# Mutating a minibinder against a blue copper domain protein

The target is a blue (type 1) copper domain-containing protein from Candidatus Nitrosocosmicus sp. SS.

Target sequence: MIVGPIQNANSQSADTIANHAVVDNRGITNKVSNNSSVIEGVTVRIVPGATLLTDTAYNPNPIKIMRGQTVLWLNEDSGFHTVTSGGVNDPNSGILFDSGLTGPTMLSSKGKTFSYQFNVPGEFPYYCILHPGMVGTVTVT

Starting binder: QRLEREYRVRGRATRETDPDTGEEYYEVVFDIIPEDAPDPDRLGPGSERITVRFTKARAERILAKI

This is the structural model for those sequences.
Amino acid sequence: MIVGPIQNANSQSADTIANHAVVDNRGITNKVSNNSSVIEGVTVRIVPGATLLTDTAYNPNPIKIMRGQTVLWLNEDSGFHTVTSGGVNDPNSGILFDSGLTGPTMLSSKGKTFSYQFNVPGEFPYYCILHPGMVGTVTVT
Amino acid sequence: QRLEREYRVRGRATRETDPDTGEEYYEVVFDIIPEDAPDPDRLGPGSERITVRFTKARAERILAKI
Repeated sequence: MIVGPIQNANSQSADTIANHAVVDNRGITNKVSNNSSVIEGVTVRIVPGATLLTDTAYNPNPIKIMRGQTVLWLNEDSGFHTVTSGGVNDPNSGILFDSGLTGPTMLSSKGKTFSYQFNVPGEFPYYCILHPGMVGTVTVT
Repeated sequence: QRLEREYRVRGRATRETDPDTGEEYYEVVFDIIPEDAPDPDRLGPGSERITVRFTKARAERILAKI
């Protein structure tokens, strides 16, 4: 990847619902038959009944990936959720990534997806704006 | 469409002061409303109302987008 430009993470999320990114038990990669078509992505599910949950609403949690990998969030709950970087009390909430309350990447119903590519190592907490008890973390190495 | 109900969100904020710390925060009330609601201006069946505390800066960014 060219280092300077910001990636267009938002541009792919709505179209990739059937990315075949099946939840991996470790959540590390969905390797397809030795790289024949390729994706080094992982899926996090927003589980049915997520609104009543806290650190298990996003599954798996935490998710552990390597830099350069993309996480796809799949809303499997019937409600509206977000994937919003930071925490509810974080003044920088949403600055790194945010599936949003409007727009093409919003997780406004079951089956909607949001993707973000993580290129910097670190710990990246996130939450749902509408249900801020729902929390998760992406660990990037 | 089919069986999957689609939703939208609207929100409003009021400024509050934490009585214990004196810090100002914003209380944002979100209404989560089915797209097929017969009167989207009223909270009806299938709708949800949620209140969340945010900093001022965060509330302003959220509300500017919805």

All structures and binding changes here are computed predictions, not experimental observations.

## Mutant 1

Q: Binder loop residue Glu6 hydrogen-bonds to target Ser108 and Ser109 and forms a salt bridge with Lys112. Binder Glu48 grazes target Thr51 and His131. What do Glu6 to His and Glu48 to Val do?

A: The mutant ranks worse than the starting baseline. Neither new residue holds a target contact, and binder Tyr7 loses its backbone hydrogen bond to target Ser108. The lost polar contacts may be responsible.

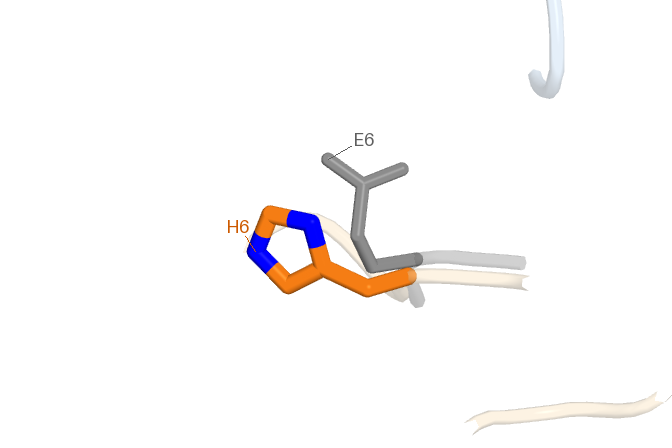
Glu6 to His, with the old side chain (gray) overlaid on the new (orange) and no target residue (blue elsewhere) near enough to draw. The close-ups each come from a single predicted structure, whose polar contacts are dashed; only those that persist from model to model count as bonds in the text.

## Mutant 2

Q: Val52, in the binder's third strand, rests on target Pro132. Arg61, in its helix, hydrogen-bonds to the target backbone at Pro91 and Ser93. How do Val52 to Phe and Arg61 to Gly fare?

A: Predicted affinity falls sharply, and no reliable bound arrangement emerges. The ring may crowd the interface, while glycine may destabilize the helix.

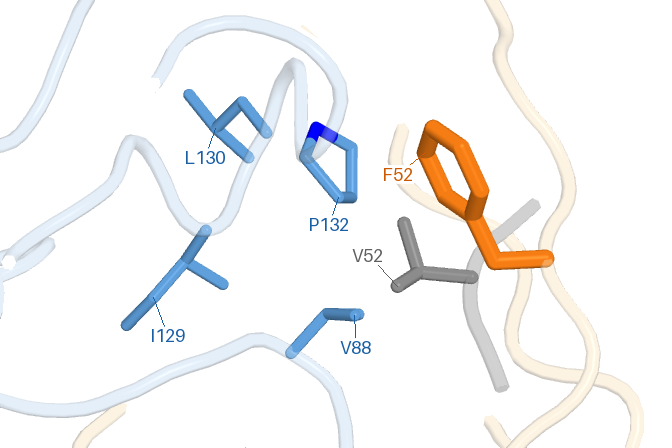
Val52 to Phe beside target Val88, Ile129, Leu130 and Pro132.

## Mutant 3

Q: Binder Val29, in the second strand, has no lasting target contact, while Arg61 bonds to the target backbone. What follows from Val29 to Thr and Arg61 to Lys?

A: The pair ranks better and becomes the baseline. Neither new residue steadily touches the target, but binder Tyr7 gains contacts with target Ser78 and Gly79, and binder Glu48 hydrogen-bonds to target His131. The benefit may be indirect.

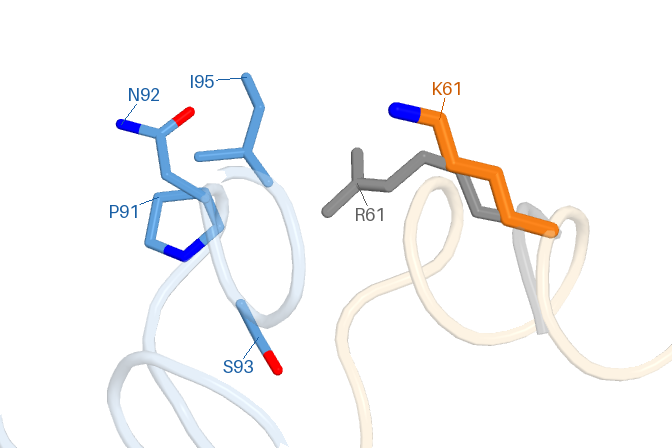
Arg61 to Lys near target Pro91, Asn92, Ser93 and Ile95.

## Mutant 4

Q: Third-strand binder Glu48 bonds to target His131, and the binder's helical Ile62 brushes target Leu101 and Ile129. What about Glu48 to Asp with Ile62 to Thr?

A: The calculation strongly disfavors them. Asp48 loses the bond, perhaps through shorter reach, and Thr62 puts a hydroxyl near hydrophobic side chains. Binder Tyr7 also loses its recently gained contacts.

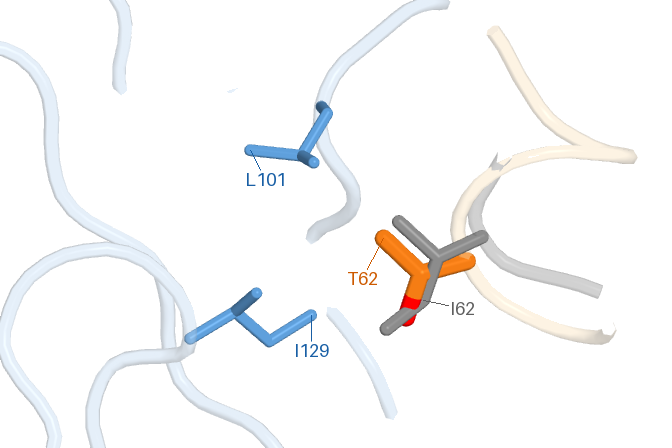
Ile62 to Thr beside target Leu101 and Ile129.

## Mutant 5

Q: Binder Glu6 bonds to target Ser108 and Ser109, and second-strand binder Phe30 lies against target Ile129 and Leu130. How do Glu6 to Asp and Phe30 to Ile compare?

A: The mutant is predicted to bind worse. Asp6 bonds only to Ser108, and Ile30 keeps Leu130 but loses Ile129. Isoleucine probably covers this hydrophobic patch less well than a ring.

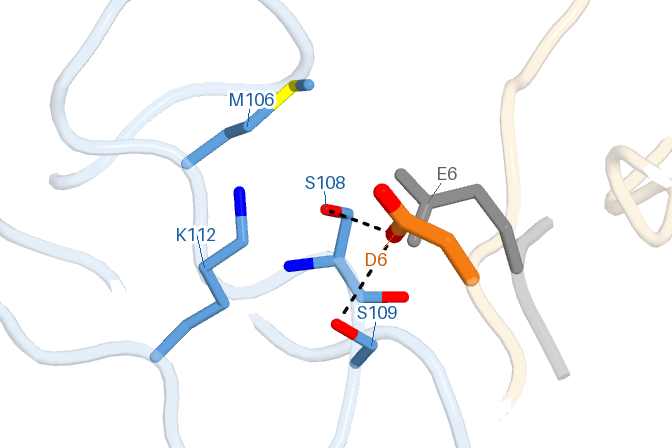
Glu6 to Asp near target Met106, Ser108, Ser109 and Lys112.

## Mutant 6

Q: First-strand binder Arg8 skims target Phe80, and binder Val52 meets target Pro132. What is expected of Arg8 to Tyr and Val52 to Met?

A: They are expected to hurt. Tyr8 remains marginal, while Met52 reaches target Leu130 as well as Pro132. The contacts do not explain the decline, though position 52 may have little room.

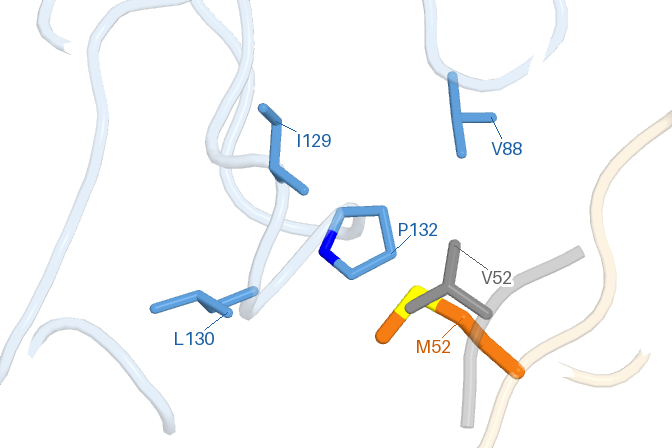
Val52 to Met beside target Val88, Ile129, Leu130 and Pro132.

## Mutant 7

Q: Binder Phe30 covers target Ile129 and Leu130, and binder Ile62 lightly touches target Leu101 and Ile129. What happens with Phe30 to Trp and Ile62 to Phe?

A: The mutant ranks far worse. Trp30 contacts Leu101 and Leu130 and bonds to the Ile129 backbone, and Phe62 presses on Ile129. Binder Ile50 loses target Leu130, so the larger rings may disturb neighboring packing.

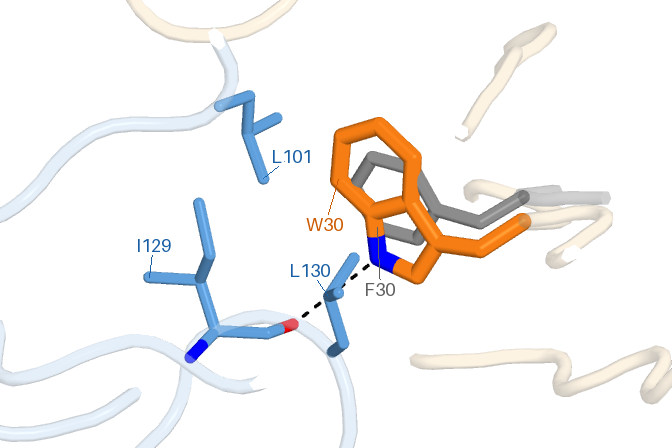
Phe30 to Trp beside target Leu101, Ile129 and Leu130.

## Mutant 8

Q: In the binder's third strand, Val52 and Phe54 touch target Pro132 and Val88, respectively. How do Val52 to Ala and Phe54 to His fare?

A: Predicted affinity rises, and both enter the baseline. Ala52 keeps Pro132, while His54 nestles against target Ile129 and hydrogen-bonds to its backbone. The binder shifts, and its Glu6 releases target Ser108. Smaller side chains and the new bond may seat the strand better, but neither mutation is tested alone.

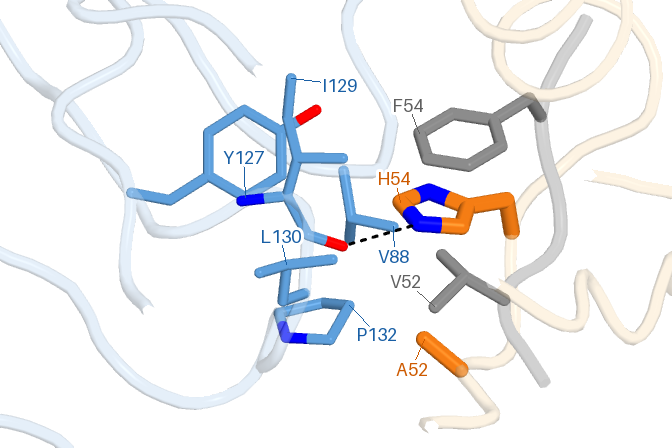
Phe54 to His and Val52 to Ala among target Val88, Tyr127, Ile129, Leu130 and Pro132.

## Mutant 9

Q: Binder His54 bonds to the target Ile129 backbone. The binder's helical Arg58 touches target Pro91 and bonds to Tyr127 and the Ser93 backbone. What do His54 to Tyr and Arg58 to Gln do?

A: The mutant is predicted to bind much worse. Tyr54 keeps the backbone bond but leans on target Val88, and Gln58 bonds to Ser93 and Tyr127. Binder Phe30 loses target Leu101 and Ile129, suggesting that the larger ring disrupts nearby packing.

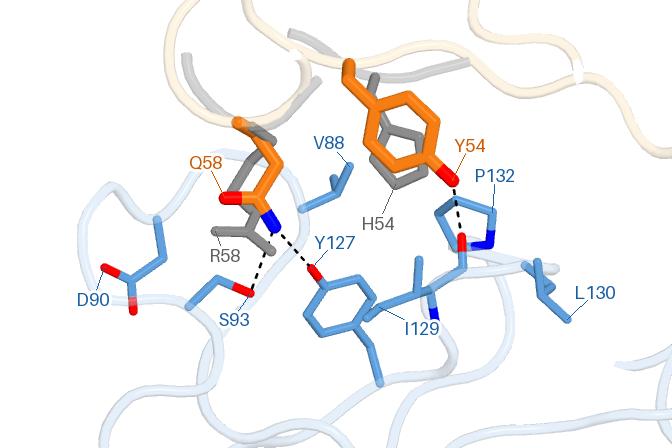
Arg58 to Gln and His54 to Tyr near target Val88, Ser93, Tyr127 and Ile129.

## Mutant 10

Q: Second-strand binder Ile32 contacts target Phe80, and binder His54 bonds to target Ile129. What follows from Ile32 to Leu and His54 to Phe?

A: The calculation disfavors the pair. Leu32 retains Phe80. Phe54 touches target Val88, Ile129 and Pro132, but its ring cannot supply histidine's hydrogen bond, a plausible cost.

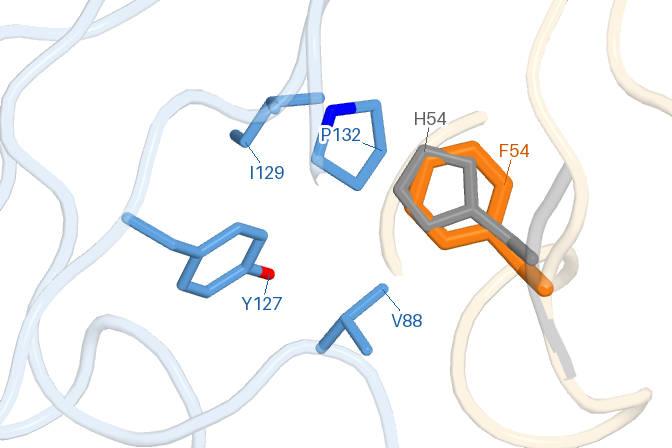
His54 to Phe among target Val88, Tyr127, Ile129 and Pro132.

## Mutant 11

Q: Binder Phe30 spans target Leu101, Ile129 and Leu130, while binder Glu48 now grazes target Phe80. What about Phe30 to Ile with Glu48 to Gly?

A: Predicted affinity falls steeply, and the binder cannot be placed with confidence. Removing the ring may weaken central packing, and glycine may loosen the strand.

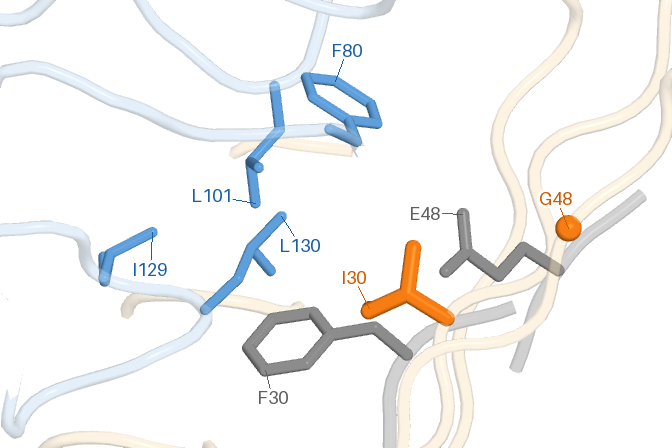
Phe30 to Ile and Glu48 to Gly with target Phe80, Leu101, Ile129 and Leu130.

## Mutant 12

Q: First-strand binder Val9 sits against target Phe80 and Leu101, and binder Phe30 against target Leu101, Ile129 and Leu130. How do Val9 to Glu and Phe30 to Tyr rank?

A: They rank far worse, with no dependable pose. Burying a charge and a hydroxyl on this hydrophobic surface is probably costly.

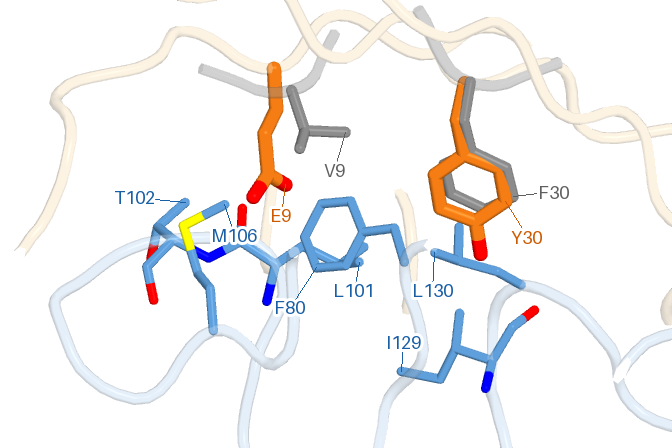
Phe30 to Tyr and Val9 to Glu, overlaid on the baseline pose near target Phe80, Leu101, Ile129 and Leu130.

## Mutant 13

Q: Binder Lys61 bonds to the target Pro91 backbone, and binder Ile62 rests on target Ile129. What is expected of Lys61 to Arg and Ile62 to Leu?

A: They are expected to hurt greatly. Both contacts persist, but the binder moves: its Ala52 leaves target Pro132, and its His54 loses the bond to Ile129. Side-chain shape in the helix may govern how the strand sits.

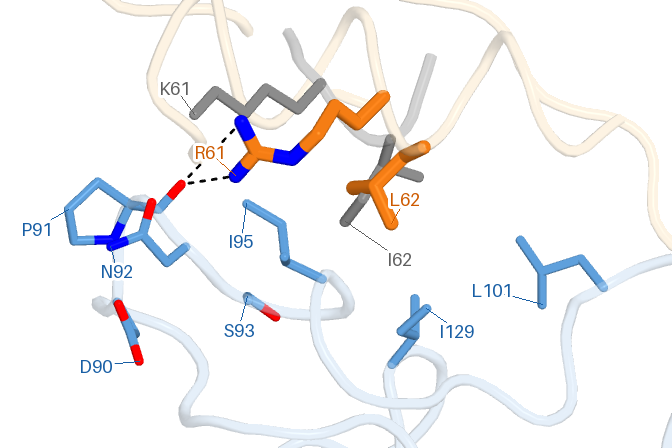
Lys61 to Arg and Ile62 to Leu near target Pro91, Ser93, Leu101 and Ile129.

## Mutant 14

Q: Binder His54 and Lys61 bond to the target backbone at Ile129 and Pro91, respectively. What happens with His54 to Trp and Lys61 to Asp?

A: The mutant is predicted to bind far worse. Both bonds disappear, Trp54 lies against target Val88, Tyr127 and Ile129, and the pose changes. Extra bulk, reversed charge or both could be responsible.

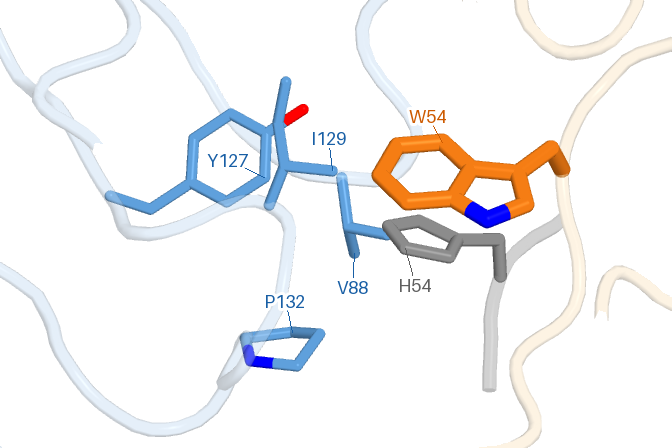
His54 to Trp among target Val88, Tyr127, Ile129 and Pro132.

## Mutant 15

Q: Second-strand binder Glu27 has no stable target contact, while Arg58 engages target Pro91, Ser93 and Tyr127. How do Glu27 to Arg and Arg58 to Gln fare?

A: The calculation favors them, and both join the baseline. Arg27 holds no contact either, and Gln58 bonds to Ser93 and Tyr127, so contacts leave the gain unexplained. Because mutant 9 also carries Gln58, Tyr54 looks the likelier problem there.

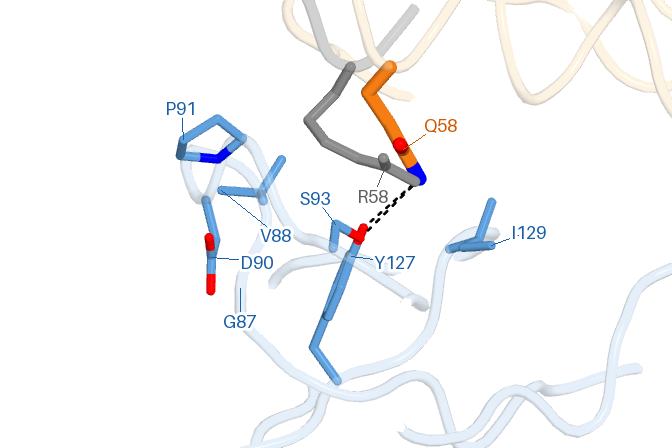
Arg58 to Gln near target Val88, Pro91, Ser93 and Tyr127.

## Mutant 16

Q: Neither binder Glu6 nor first-strand Glu16 steadily touches the target in this baseline. What do Glu6 to Asp and Glu16 to Arg do?

A: The mutant ranks about the same, so the baseline stays. Asp6 bonds to target Ser108 and Ser109 and forms a salt bridge with Lys112, but binder Lys61 loses its bond to target Pro91. The changes may cancel, or these polar contacts may gain little over bonding to water.

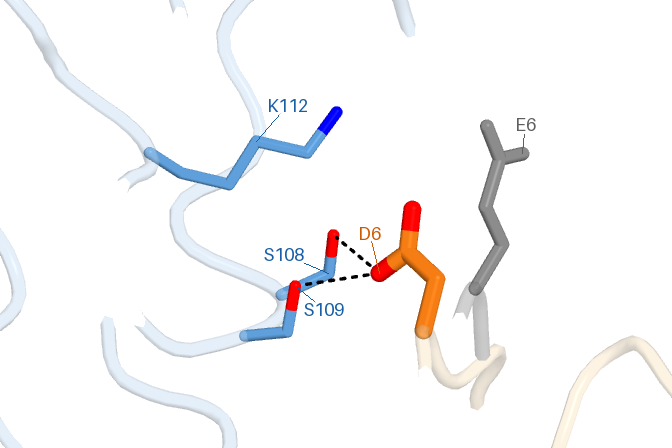
Glu6 to Asp, with the old binder overlaid on the new pose, near target Ser108, Ser109 and Lys112.

## The resulting design

Mutant 15 is the overall best, ranking far better than the start with a confidently predicted interface. It carries Glu27 to Arg, Val29 to Thr, Val52 to Ala, Phe54 to His, Arg58 to Gln and Arg61 to Lys.

Final binder: QRLEREYRVRGRATRETDPDTGEEYYRVTFDIIPEDAPDPDRLGPGSERITARHTKAQAEKILAKI

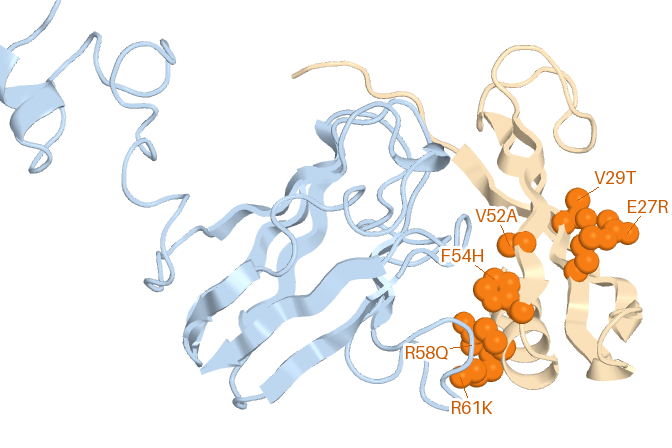
The final complex, with the target pale blue, the binder pale orange and mutated side chains as orange spheres.

## What this target wants

The predictions favor hydrophobic cover for target Phe80, Leu101, Ile129 and Leu130, supplied by binder Val9, Phe30, Ile32, Ile50, Ile62 and Ile66. Shape appears to matter, since every mutant replacing Phe30 or Ile62 ranks worse.

Beside that patch, they favor a small binder residue at 52 against target Pro132, and histidine at binder position 54 bonding to the target Ile129 backbone. On the binder helix, polar Gln58 and Lys61 together bond to target Pro91, Ser93 and Tyr127. Contacts from binder position 6 appear dispensable in the final pose.

Because mutations come in pairs, single-position preferences remain inferences. With that caution, the predictions disfavor binders with bulk at 52, rings larger than histidine at 54, added polarity at 9, 30 or 62, glycine at 48 or 61, or an acid at 61.